Engineer: The target is a bacterial PqqD family protein.

Target sequence: MDLNKKVKFADMVFAQEVDGEMVLLDMNSENYFGLDAVGTDIWVAMQQKKNLQEVLESLLEQYDVEEEVIKQDLEAFVHKLVESGLVEVVA

Starting binder sequence: SSIKIRIKQEKVTSKNIRKFFDALKKVYKNASKEEKEELLDYAKKFLVFLKKILPESEEEDGEFNFSEEEKEEIERIIEEARELIEEMENQ

Predicted complex (target, then binder):
Amino acid sequence: MDLNKKVKFADMVFAQEVDGEMVLLDMNSENYFGLDAVGTDIWVAMQQKKNLQEVLESLLEQYDVEEEVIKQDLEAFVHKLVESGLVEVVA
Amino acid sequence: SSIKIRIKQEKVTSKNIRKFFDALKKVYKNASKEEKEELLDYAKKFLVFLKKILPESEEEDGEFNFSEEEKEEIERIIEEARELIEEMENQ
Repeated sequence: MDLNKKVKFADMVFAQEVDGEMVLLDMNSENYFGLDAVGTDIWVAMQQKKNLQEVLESLLEQYDVEEEVIKQDLEAFVHKLVESGLVEVVA
Repeated sequence: SSIKIRIKQEKVTSKNIRKFFDALKKVYKNASKEEKEELLDYAKKFLVFLKKILPESEEEDGEFNFSEEEKEEIERIIEEARELIEEMENQ
């Protein structure tokens, strides 16, 4: 995955933080998603940072985990979000 | 240790819609004046979504087979959302 890219959030997906976790309502697919605390942190970081590389760097500062592990987890998470129709990877 | 990232995906139900709407109300009550304006647009889109997933009886061949109890709950949420939107517009 090219980490110089960023994500575009789907227009009809609405997010609310509830007790440190994120709930997502996708009004197009009519699905409801829950993100745990780490997924919530990534979702928020993707809204604030310029690209996925900066998101990765933010996670490395937050979590005492090796870079290869965080990178794989971030890529898998973003891939799941794309698969679910919640985001697109864009330049 | 590894990062555990969990995404839970569910079809929309009356219970997860209620949870989402209750969270929206809580965010509104604690929101600044500036945040409340953004929440109005959000609440209106949510209402449109609720009306879409709860078709009047003519569209029974949809993806949703809500029980009578679920339909009644979604109808209550629709009415509560209308009241919330009216409150927002009168501010």

All structures and binding outcomes here are computed, not measured.

What does Phe20Leu, in the binder's first helix, do?

Analyst: Predicted binding is about the same, so the starting design remains the incumbent. Phenylalanine lies against the target's Phe14, Gln16, Val23, Leu25 and Tyr32, while the smaller leucine keeps only Phe14 and Leu25. New contacts elsewhere, including binder Leu24 with target Phe14, may compensate.

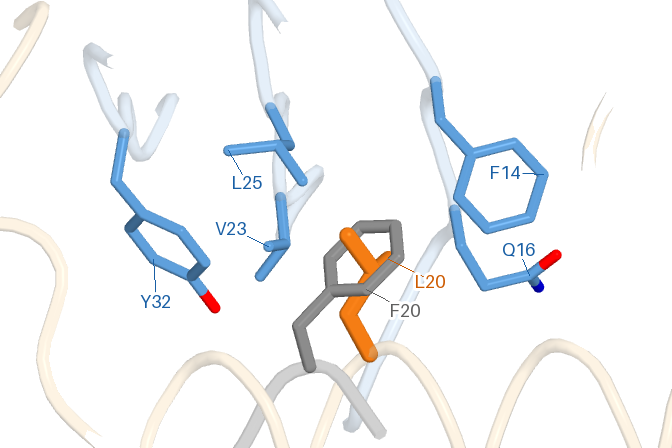
Phe20Leu, with the old side chain gray, the new one orange, and target Phe14, Gln16, Val23, Leu25 and Tyr32 blue. These views use one predicted model apiece and draw its polar contacts as dashes; the text counts only contacts that most of the models share.

Engineer: And Lys4Arg, in the binder's opening loop?

Analyst: The modelled interaction holds level, and lysine stays. Both positive side chains only graze target Asp36.

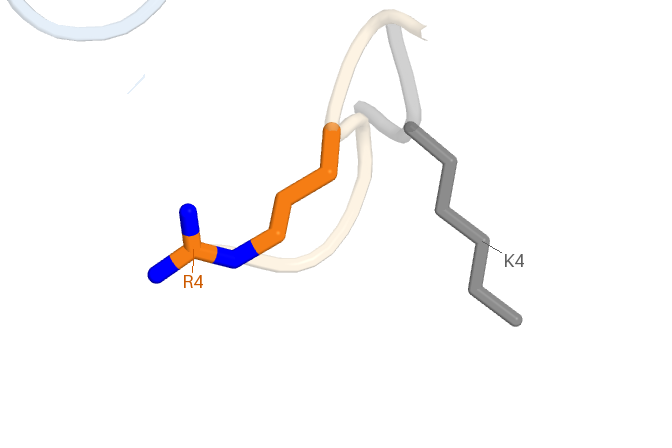
Lys4Arg, with no target residue near enough to draw.

Engineer: What about Val12Ser, just past the binder's strand?

Analyst: It is computed to be unfavorable and is dropped. Valine rests against target Glu30 and Asn31, with a backbone hydrogen bond to Glu30. The serine variant cannot be placed reliably, so it is only an inference that valine's branched side chain steadies this end of the strand.

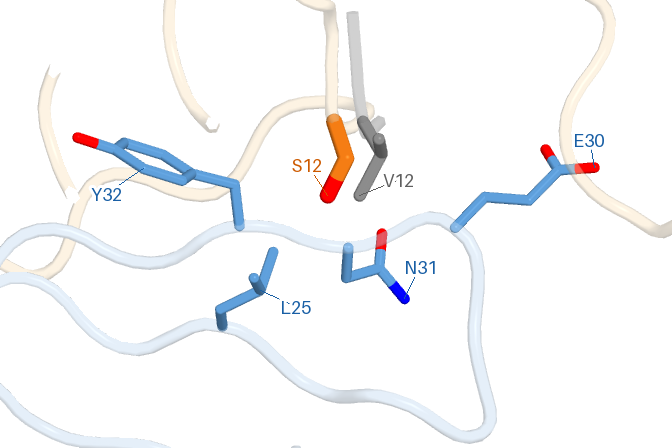
Val12Ser beside target Leu25, Glu30, Asn31 and Tyr32.

Engineer: How does Ala31Leu fare, in the loop after the binder's first helix?

Analyst: It is computed to be neutral, so alanine stays. Neither residue makes lasting contact with the target.

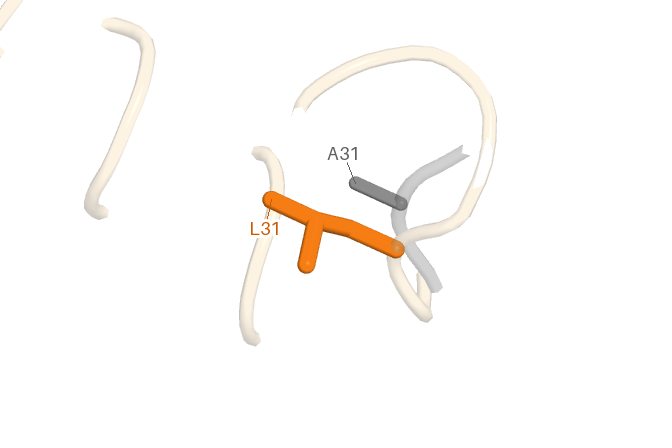
Ala31Leu, with no target residue within drawing range.

Engineer: What happens with Phe64Arg, in a later binder loop?

Analyst: The modelled interaction gets stronger, and this becomes the incumbent. Phenylalanine sits against target Glu30, whereas arginine only brushes it in this model. A positive side chain plausibly suits that acidic neighbor better than a nonpolar ring does.

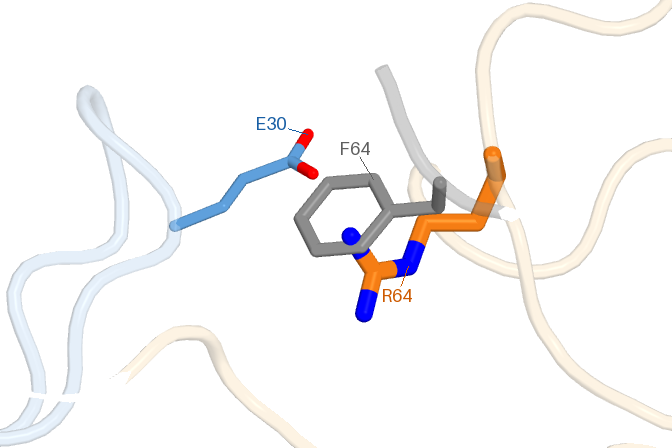
Phe64Arg beside target Glu30.

Engineer: And Ile7Ser/Glu10Val, both in the binder's strand?

Analyst: That variant is predicted to bind more weakly, and neither substitution is kept. Isoleucine fits against target Leu35, Phe77 and Lys80; serine offers just a hydrogen bond to Lys80. Valine preserves glutamate's backbone bond and packing with target Tyr32. Lost hydrophobic contact at position 7 is the likelier cause, though this step does not separate the two.

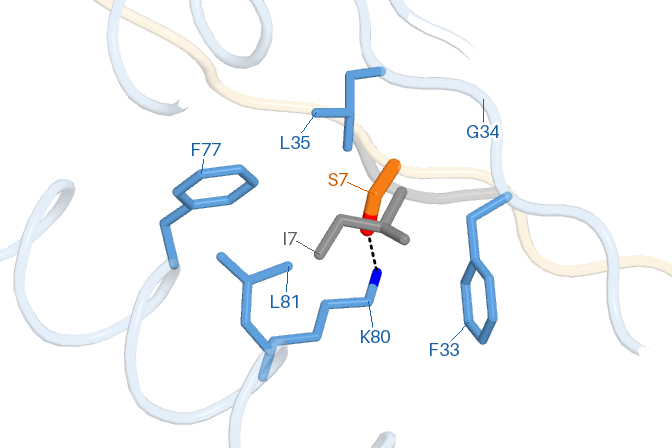
Ile7Ser among target Phe33, Leu35, Phe77, Lys80 and Leu81.

Engineer: What of Tyr42Thr, in the binder's second helix?

Analyst: This substitution is computed to be favorable and carries forward. Tyrosine touches target Phe14 and hydrogen-bonds to Gln16, while threonine keeps only the Phe14 contact. A smaller residue may let the helix settle more easily, but the contacts do not explain the gain.

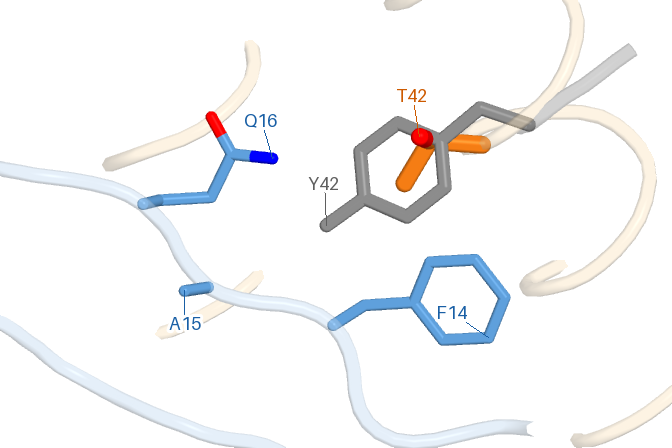
Tyr42Thr near target Phe14, Ala15 and Gln16.

Engineer: And Phe46Leu, a turn along that helix?

Analyst: The design is predicted to bind more tightly, so leucine joins the incumbent. It keeps phenylalanine's contact with target Met27 and gives up Leu25, while binder Phe20 now reaches target Ala15. Less bulk here may help the neighboring side chains fit.

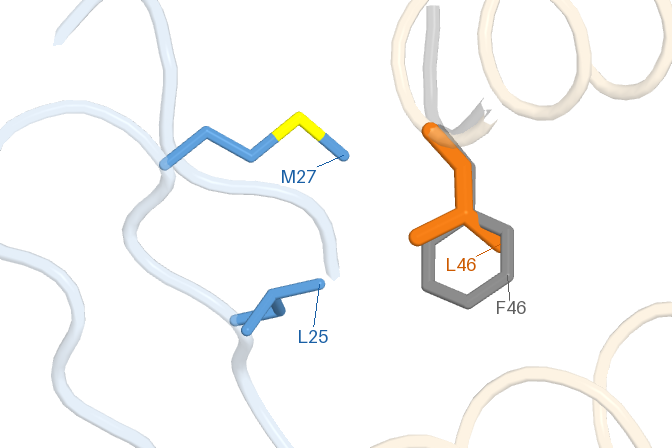
Phe46Leu with target Leu25 and Met27.

Engineer: What does Arg6Asn do, just before the binder's strand?

Analyst: Computed binding hardly moves, and arginine stays. Asparagine retains the backbone hydrogen bonds to target Asp36 and adds a side-chain bond to it, with no evident benefit.

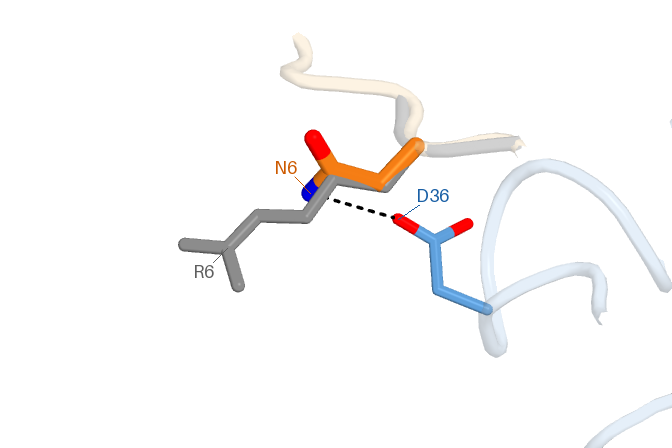
Arg6Asn beside target Asp36.

Engineer: How about Ile3Leu/Val27Asn, in the binder's opening loop and first helix?

Analyst: Together they strengthen the modelled interaction, and both are kept. Leucine still lies against target Val38 and Tyr63, but trades Val65 for packing and a backbone hydrogen bond with Asp73. Where valine scarcely reaches target Gln16, asparagine hydrogen-bonds to it and to the backbone of Glu17. An amide seems suited to that polar stretch, but either substitution could account for the gain.

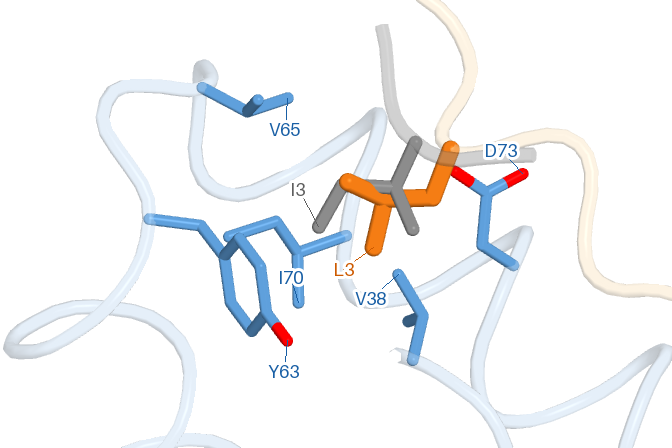
Ile3Leu among target Val38, Tyr63, Val65, Ile70 and Asp73.

Engineer: And the charge reversal Lys19Glu, in the binder's first helix?

Analyst: Predicted affinity is much the same, so the incumbent stands. Lysine's packing against target Val23 gives way to a hydrogen bond with target Tyr32, perhaps an even exchange.

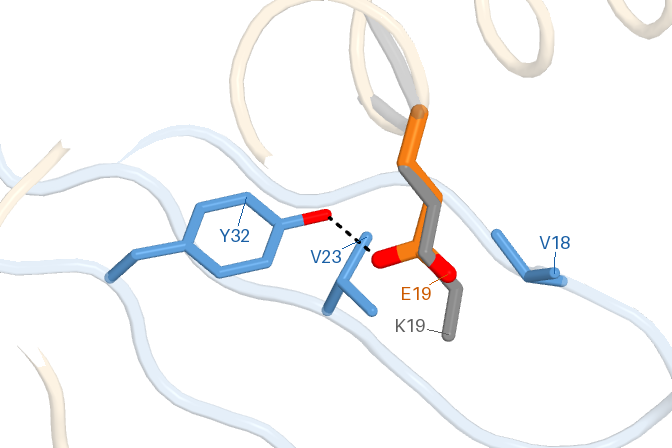
Lys19Glu near target Val18, Val23 and Tyr32.

Engineer: Back in the opening loop, what about Arg6Lys?

Analyst: It is computed to be neutral and is not adopted. Lysine adds packing against target Asp36, but the backbone hydrogen bonds persist and appear to be this position's main contribution.

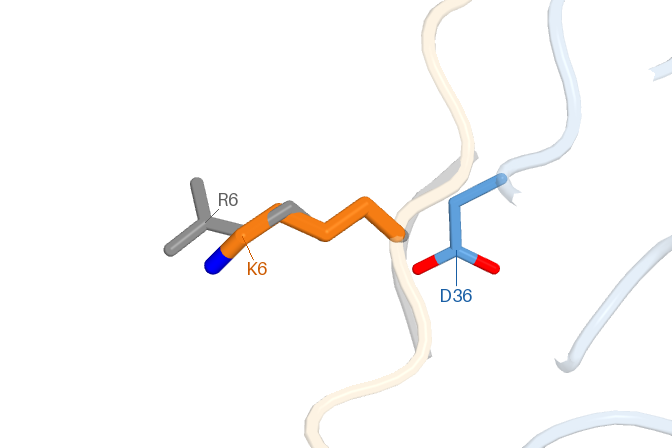
Arg6Lys beside target Asp36.

Engineer: What comes of Phe49Asn, in the binder's second helix?

Analyst: The modelled interaction gets weaker, so phenylalanine stays. Its ring spans target Leu25, Met27 and Glu30, whereas asparagine meets Phe14 and Met27. Binder Thr42 and Leu46 also lose their respective contacts with target Phe14 and Met27. A small polar group probably covers this largely hydrophobic patch poorly.

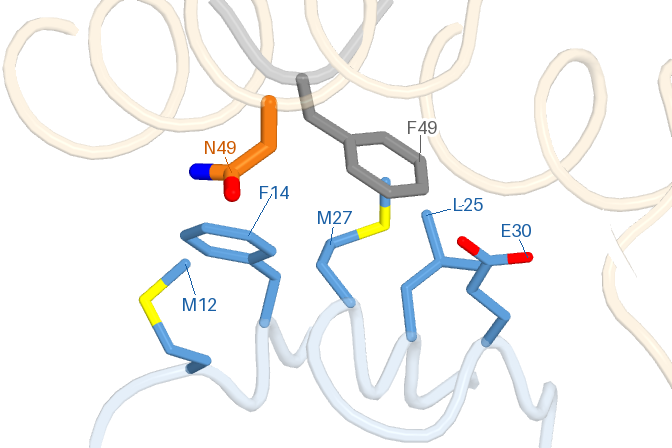
Phe49Asn among target Met12, Phe14, Leu25, Met27 and Glu30.

Engineer: And Ser1Asp, at the binder's amino terminus?

Analyst: No real change in binding is predicted, and serine stays. It only skims target Val65 and Val69, and aspartate finds no stable partner.

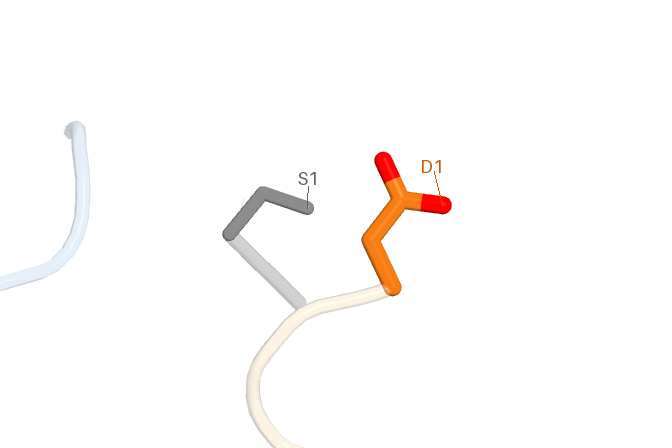
Ser1Asp, with the old binder laid onto the new pose and no target residue close enough to draw.

Engineer: How does Leu39Asn fare, in the second helix?

Analyst: The modelled interaction is essentially unchanged, and leucine remains. Either residue sits at the fringe of the interface, just brushing target Gln16.

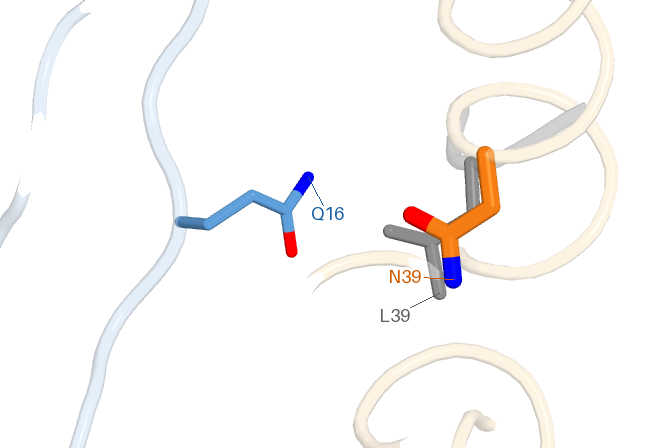
Leu39Asn near target Gln16.

Engineer: What does Arg6Asn do on the present incumbent?

Analyst: Again it is computed to be neutral and is left out. The backbone bonds to target Asp36 hold, this time without the added side-chain bond.

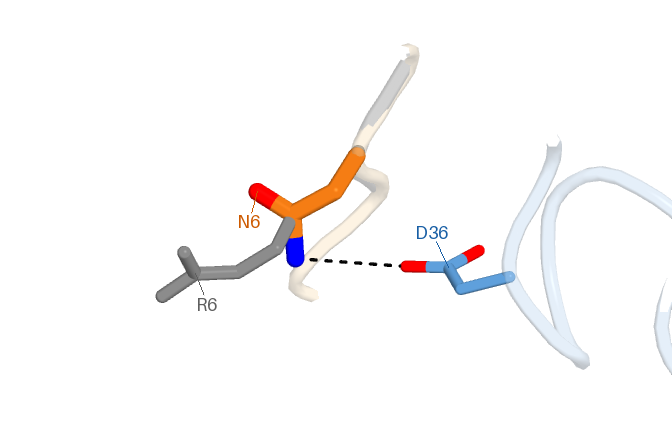
Arg6Asn next to target Asp36.

Engineer: And Phe20Ile, in the binder's first helix?

Analyst: This variant is predicted to bind more weakly and is set aside. Isoleucine keeps target Phe14 and Gln16 and gains Val23, but loses Ala15 and Leu25. Binder Lys19 also parts from target Val23, and binder Leu46 from target Met27. Leucine, tolerated here in the starting design, does reach Leu25, so reach or branching may matter more than aromaticity, though the backgrounds differ.

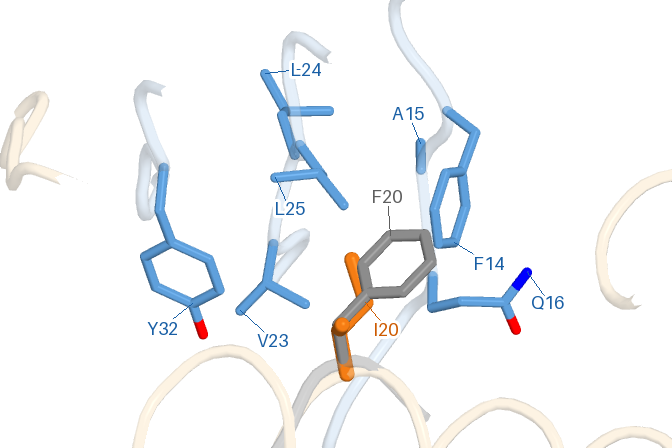
Phe20Ile among target Phe14, Ala15, Gln16, Val23 and Leu25.

Engineer: What about Ser2Tyr, in the opening loop?

Analyst: Predicted binding stays level, and serine is retained. Tyrosine adds packing against target Val65 and Val69, and a backbone hydrogen bond to target Asp73 replaces serine's side-chain bond. Binder Ile5 loses touch with that aspartate, which may offset the additions.

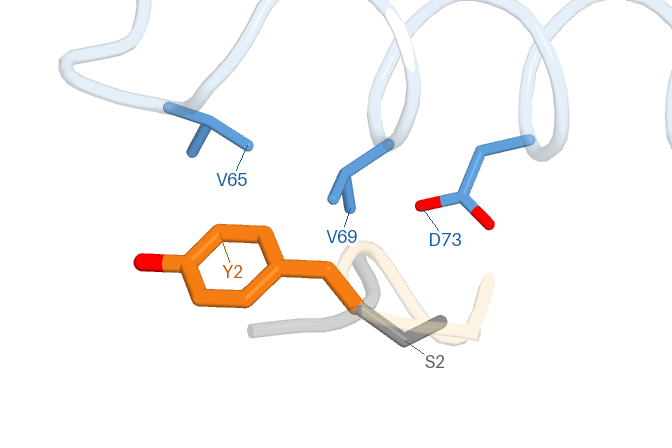
Ser2Tyr with target Val65, Val69 and Asp73.

Engineer: And Glu10Lys, in the binder's strand?

Analyst: It makes no appreciable computed difference, so glutamate stays. The backbone hydrogen bond with target Tyr32 survives the charge reversal, suggesting that the side chain matters little.

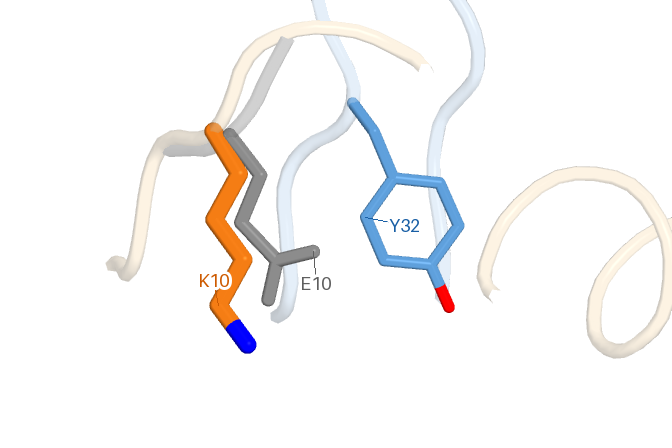
Glu10Lys beside target Tyr32.

Engineer: Which design ranks highest overall?

Analyst: The one carrying Ile3Leu/Val27Asn/Tyr42Thr/Phe46Leu/Phe64Arg. It is predicted to bind far more tightly than the start, and its interface is modelled with confidence.

Its sequence: SSLKIRIKQEKVTSKNIRKFFDALKKNYKNASKEEKEELLDTAKKLLVFLKKILPESEEEDGERNFSEEEKEEIERIIEEARELIEEMENQ

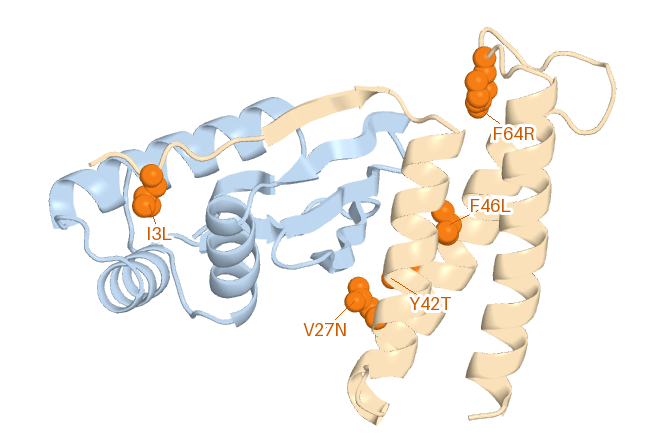
The whole final complex, with the target pale blue, the binder pale orange and the side chains that differ from the start as orange spheres.

Engineer: What does this target want from a binder?

Analyst: The predictions favor an extended segment whose backbone, at binder positions 6, 8, 10 and 12, pairs with target Asp36, Gly34, Tyr32 and Glu30. Positions 6 and 10 tolerate other side chains, while 12 prefers valine to serine. Alongside, hydrophobic binder residues Leu3, Ile5 and Ile7 cover the target surface around Leu35, Val38, Tyr63 and Phe77.

On the target's sheet, the models favor large nonpolar side chains at binder positions 20 and 49, both reaching target Leu25, with the smaller threonine and leucine preferred to the original aromatics at 42 and 46. Polar partners line the rim: in the final model, binder Arg64 forms a salt bridge with target Glu30, and binder Asn27 hydrogen-bonds to target Gln16 and Glu17, although its benefit is seen only together with Leu3.

The predictions argue against isoleucine at 20 and against small polar residues at 12, 49 and probably 7. The substitutions at peripheral binder positions 1, 4, 31 and 39 offer no computed advantage.